# Tuning a minibinder against a Nautilia peptidoglycan peptidase

The target is a peptidoglycan peptidase from Nautilia.

Target sequence: MESKYKKIILPFLFFLLHANPTLKTGDIILRKEKNLLSDMFSQIDPCGYSHAGIIVIKDKIPYVLNIEYETTGKNLKLIKMKNFLSSTSKYIILSPNFKLDNKKLQNIINSIQKENIKFDIELSLNNKKLYCTELVDYIYYKLIHKHIYAYLYDFRNKKIITVKSLLKSKYFFKIK

Starting binder: YTFSQIKKILLKLSQSKNPKGDKEFFEIVFQLNYMERKNKEKDKKELKKISKKLQKLIKELGIDDDDFEFVV

Modelled complex:
């Protein structure tokens, strides 16, 4: 049953499944935290991940643009992907299934970094503050004028964008 | 309350559908999560502040402290 092309194709297919993905600015990264938020989302809208950010490639180095609650200093941060993943047990990377306008996306990211956006502890949509999943959707809404989340989750009389809602987005596919 | 006790109480409260005190609830959630991210789980001063806020929230919700068996 081992044909010549089947033997060549099989090792090549196996290599592709285990190869590191080529990352680009705009890829979404989800990580699992070992903390209260991870425990809480495991109970209400589970998907195995608890935090989201957008990959930004600078000089061939992957960074993650993300927002976290901080009592002092800037909430919106651009940190090396290595550091973003240093405390996680697992992560996943989602890539858009449509062509990105890279220049427009970079301009949006640069503009948002200048806005000094604060973390949204109220988890409210459209209040000029952002939480992690809302940041990702906000950037893509500015880019394509469509919300990329799959659904809004009803949580304690609020509608929120969960990490699962990003994972289930029709605009993205898993690459890691 | 200790860090572990506060975390357990917050996880139980997160299962409630009662929207009363949601602003205070999320404020406490993110403050405790910040402590966890910064490895400050044993910061007595900060835990005392958070415990007072949590006790006030529990009282406003009409919940008896005894309903959290591990508090004692």

Every structure and outcome here is a computer prediction, with nothing measured in a lab.

## 1. What do L13G and E36Y do?

They weaken the modelled interaction, so the starting design remains the incumbent. Binder Leu13, in helix 1, makes a backbone hydrogen bond to target Arg156. Binder Glu36, in helix 2, rests against target Asn35 and hydrogen-bonds to the backbone of target Leu36. The mutant has no reliable placement, and either mutation could be responsible.

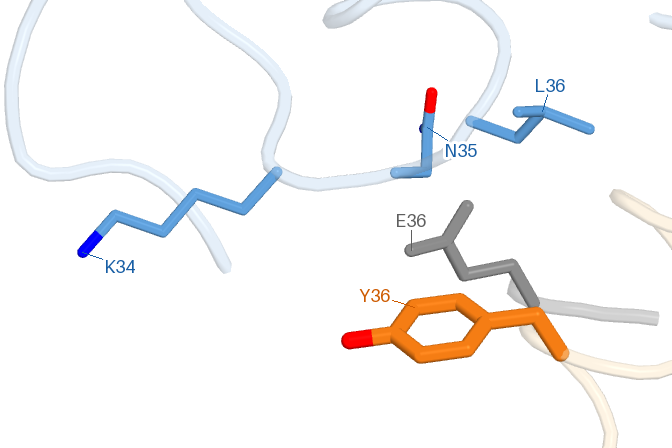
E36Y beside target Lys34, Asn35 and Leu36, with the old side chain gray, the new one orange and target residues blue. Only one of the repeated predictions is pictured each time, with dashes for its possible hydrogen bonds; a bond that most other predictions lack is treated as absent in the text.

## 2. How do S14A and N18D fare?

The pair is predicted to be helpful and joins the incumbent. Binder Ala14 sits against target Met40 as serine did, and loop residue Asp18 keeps the backbone hydrogen bond to target Arg156. Binder Leu11 gains one to target Gln43, while binder Gln31 eases off target Tyr69. Alanine may suit the helix and greasy methionine, and aspartate the nearby positive charge.

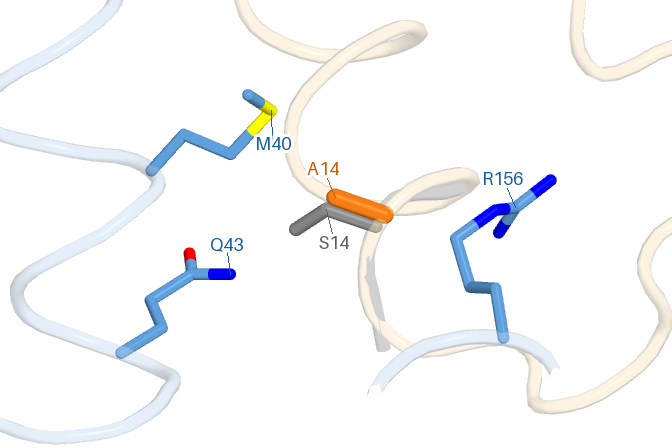
S14A with target Met40, Gln43 and Arg156.

## 3. What about L11M, R37E and K38S?

A weaker binder is expected. At binder position 11, methionine loses leucine's contact with target Leu36 and its hydrogen bond to target Gln43. Binder Arg37 forms salt bridges with target Glu68 and Glu70, whereas glutamate faces like charges at target Glu33 and Glu68, a plausible penalty. Binder Ser38 gives up only a faint contact.

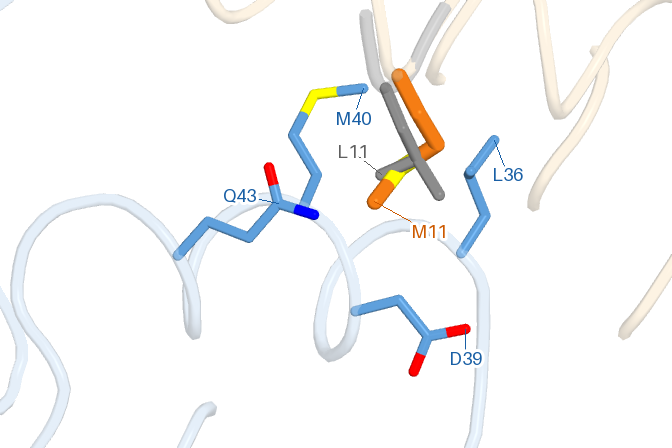
L11M with target Leu36, Asp39, Met40 and Gln43.

## 4. What happens with F25L and E36D?

The modelled interaction gets weaker, with no dependable pose. Binder Phe25 lies against target Met40 and Arg156, which the smaller leucine may cover less well. Binder Asp36 keeps glutamate's charge but may be too short to reach the target backbone.

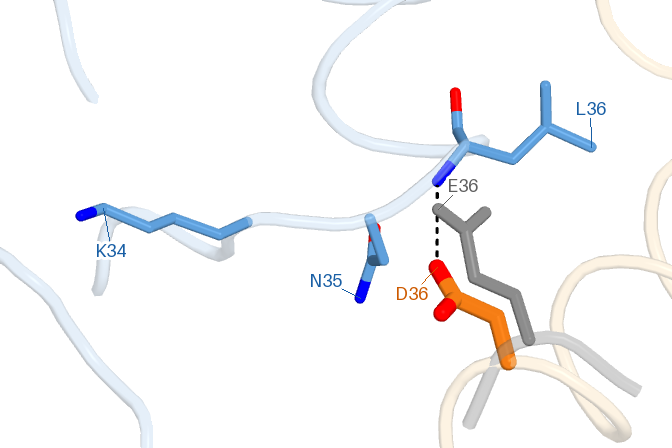
E36D near target Lys34, Asn35 and Leu36.

## 5. Where do K7N and K23R lead?

They are predicted to be harmful, and the binder's placement becomes uncertain. Binder Lys7 leans on target Leu36 and pairs with target Asp39, a salt bridge that neutral asparagine cannot make. That seems a likelier cause than the conservative swap at binder Lys23, which only brushes target Glu122.

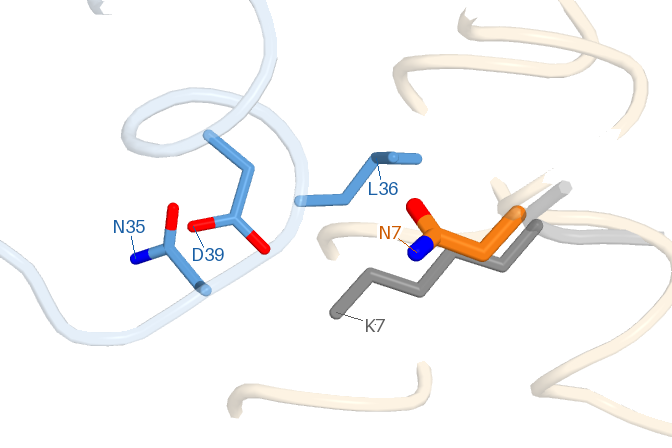
K7N with target Asn35, Leu36 and Asp39.

## 6. How does the interface take V29I and Q31I?

Predicted binding weakens, and no clear pose emerges. Binder Val29 nestles against target Leu36 and Met40, where an extra carbon might crowd the fit. Binder Gln31 only grazes target Tyr69, so its contacts explain little.

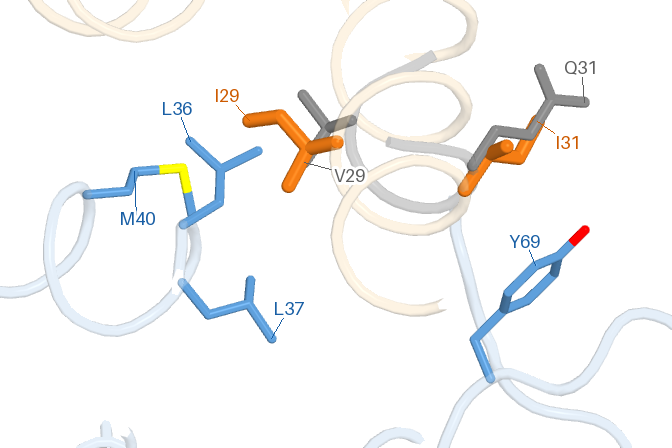
V29I and Q31I with target Leu36, Leu37, Met40 and Tyr69.

## 7. What comes of D18L, K23M and R37E?

This mutant is expected to be a weaker binder, and it lacks a trustworthy pose. All three binder positions become less complementary in charge: 18 near target Arg156, 23 near target Glu122, and 37 beside target Glu68 and Glu70. As in round 3, repulsion from binder Glu37 is a suspect.

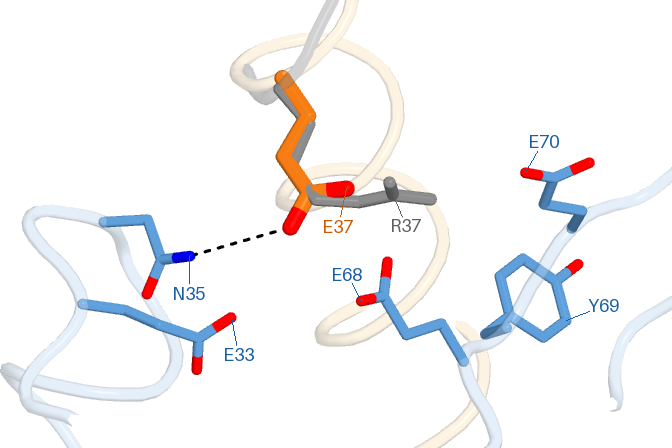
R37E among target Glu33, Asn35, Glu68, Tyr69 and Glu70.

## 8. What follows from F26L and E36L?

The modelled interaction gets much weaker, leaving no settled placement. Binder Phe26, in helix 2, contacts target Glu122, Leu123 and Phe155, and leucine offers less surface. At binder position 36, leucine's side chain cannot hydrogen-bond to the target backbone. This round cannot separate the two.

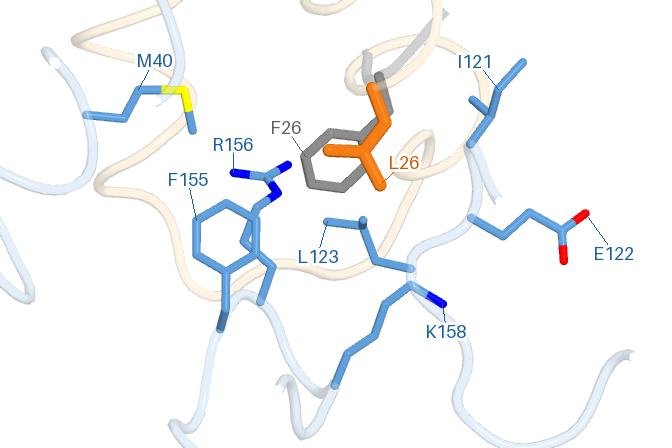
F26L with target Met40, Ile121, Glu122, Leu123, Phe155, Arg156 and Lys158.

## 9. Do S16W and D18Y matter?

They are predicted to be harmless but no gain, so the incumbent stays. Binder Trp16 keeps serine's backbone hydrogen bond to target Arg156, while binder Tyr18 barely reaches that residue. Target Asn157 loses its contact with binder Pro19 but gains a hydrogen bond from binder Asp22. The loop apparently has room for bulk.

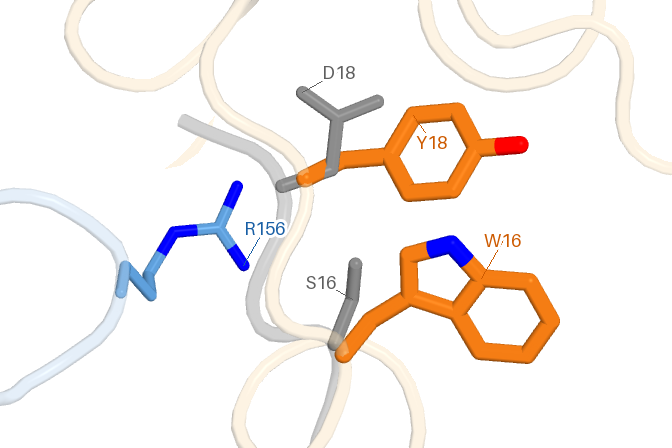
D18Y and S16W beside target Arg156.

## 10. How do K17H, Q31I and E36F play out?

A far weaker binder is expected, with no reliable pose. Binder Lys17 only skims target Arg156 and Asn157, and binder Gln31 is similarly peripheral. Suspicion falls on binder position 36, where a bulky, nonpolar ring replaces a hydrogen-bonding side chain.

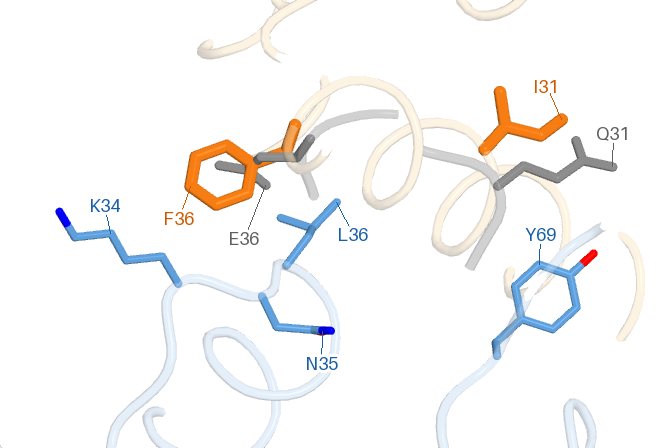
E36F and Q31I with target Lys34, Asn35, Leu36 and Tyr69.

## 11. And K20Q, L32V and E36Y?

These are predicted to be very harmful, and the placement is again unresolved. Binder Lys20 hardly meets target Arg156, but binder Leu32 rests on target Leu36, which valine may not reach. Every replacement of binder Glu36 has now accompanied a lost pose, though always alongside other mutations.

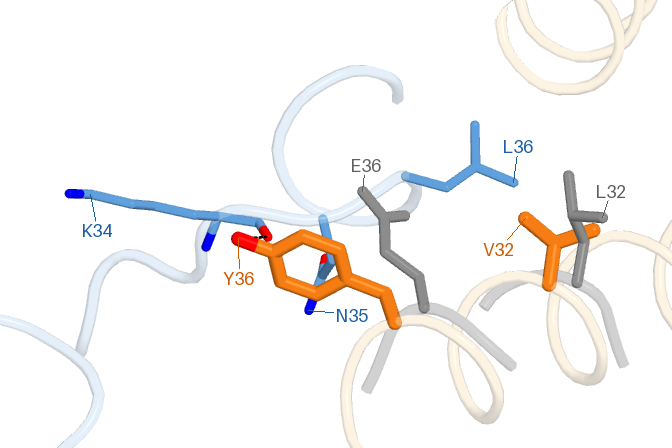
E36Y and L32V near target Lys34, Asn35 and Leu36.

## 12. What effect do A14V and V29L have?

The modelled interaction weakens. Both larger binder side chains reach further, Val14 to target Gln43 and Leu29 to target Leu37. However, binder Leu11 loses its contact with target Leu36 and its hydrogen bond to target Gln43, and binder Asp18 lets go of target Arg156. Extra bulk around target Met40 may push neighbours away.

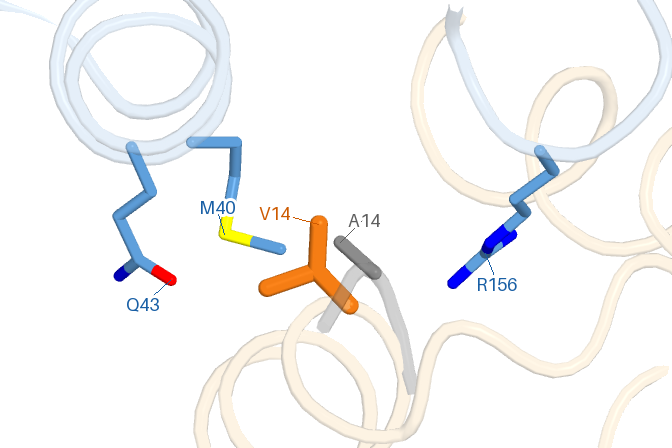
A14V with target Met40, Gln43 and Arg156.

## 13. What do L13F, F25M and L32W bring?

Together they are predicted to be harmful. Binder Phe13 adds packing against target Arg156, but binder Met25 and Trp32 make no lasting target contact, unlike their predecessors. Binder Lys7 and Val29 also slip off target Leu36, and binder Lys38 nears the like-charged target Lys77. Uncovering the hydrophobic patch probably outweighs the gain.

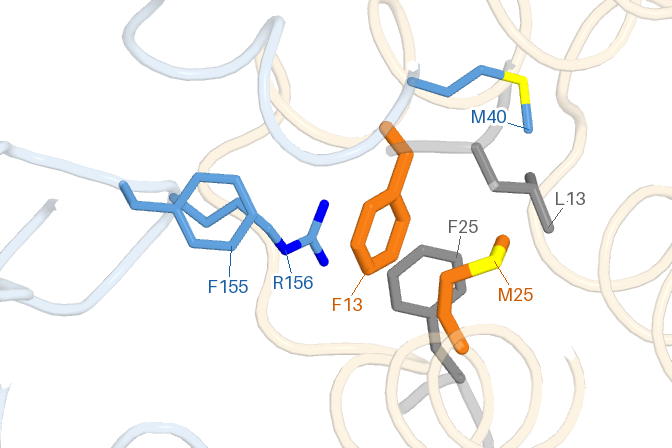
L13F and F25M with target Met40, Phe155 and Arg156.

## 14. How does the binder respond to P19T and F26L?

The modelled interaction gets stronger, and both mutations are kept. Binder Thr19 adds a contact with target Arg156 and a hydrogen bond to target Asn157, which proline could not donate. That may offset the backbone bonds that binder Ser16 and Asp18 lose to target Arg156. Binder Leu26 leaves target Phe155 but stays on Glu122 and Leu123. Since F26L is tolerated here, E36L looks the likelier culprit in round 8.

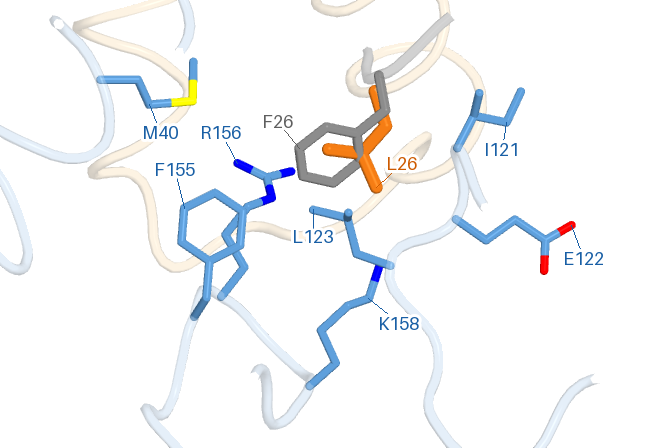
F26L amid target Met40, Ile121, Glu122, Leu123, Phe155, Arg156 and Lys158.

## 15. What is the verdict on D22H and R37F?

A much weaker binder is expected. Binder His22 still touches target Arg156 and Lys158 but lacks aspartate's salt bridges to them. Binder Phe37 abandons arginine's contacts with target Glu68, Tyr69 and Glu70. The binder shifts, with its Lys7 and Leu11 leaving target Asp39, which suggests these charge pairs hold it in register.

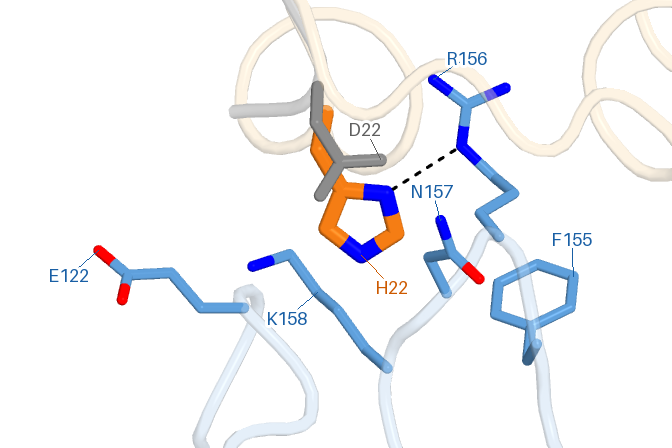
D22H with target Glu122, Phe155, Arg156, Asn157 and Lys158.

## 16. Where do L10I, L26Y and F30N leave things?

Predicted binding drops sharply, with no credible pose. Binder Phe30 fills a hydrophobic site formed by target Leu37, Tyr69, Phe119, Ile121 and Leu123, which small, polar asparagine probably fills poorly. Binder Tyr26 may add crowding near target Leu123, while binder Leu10 has little contact to lose.

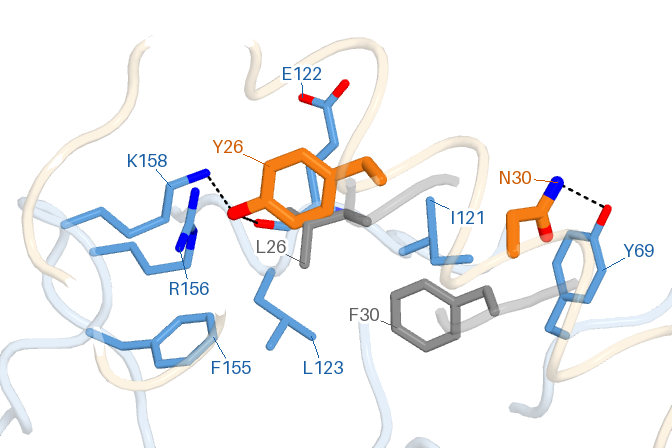
L26Y and F30N with target Tyr69, Ile121, Glu122, Leu123, Phe155, Arg156 and Lys158.

## 17. What do Q15I, I58L and V72L change?

They are predicted to be helpful and enter the incumbent. Binder Gln15 rests on target Gln43, whereas isoleucine only brushes target Gln43 and Ile44. Binder positions 58, in helix 3, and 72, at the chain's end, make no lasting target contact before or after. The contacts do not explain this gain.

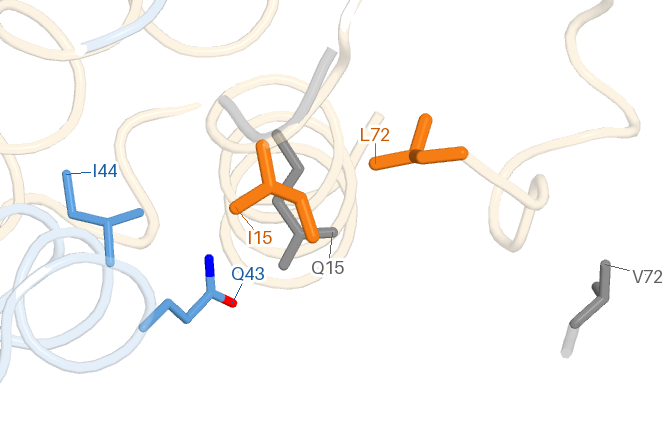
Q15I and V72L, with target Gln43 and Ile44.

## What does this target want?

The best design carries S14A, Q15I, N18D, P19T, F26L, I58L and V72L. It has a confidently modelled interface and is expected to be a far stronger binder than the start.

Final binder: YTFSQIKKILLKLAISKDTKGDKEFLEIVFQLNYMERKNKEKDKKELKKISKKLQKLLKELGIDDDDFEFVL

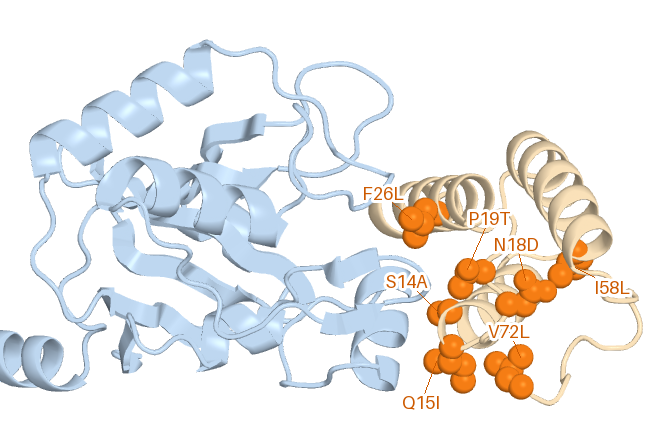
The final complex, with the target pale blue, the binder pale orange and the changed side chains as orange spheres.

The predictions favor a snug hydrophobic centre. Binder Leu11, Ala14, Val29 and Leu32 cover the patch around target Leu36 and Met40, with Phe25 alongside on target Arg156. Binder Phe30 fills the site near target Phe119, with leucine sufficient at neighbouring position 26.

Around that centre, they favor matched charges: binder Lys7 for target Asp39, binder Asp22 for target Arg156 and Lys158, and binder Arg37 for target Glu68 and Glu70. Binder Asn33 and Glu36 supply hydrogen bonds to the target backbone, binder Tyr34 supplies one to target Thr71, and binder Thr19 offers a small polar side chain beside target Asn157.

Because mutations come in groups, individual blame is inferred. Still, the predictions argue against replacing binder Glu36, removing or reversing the charge pairs, enlarging binder positions 14 and 29, or putting a small polar residue at binder position 30.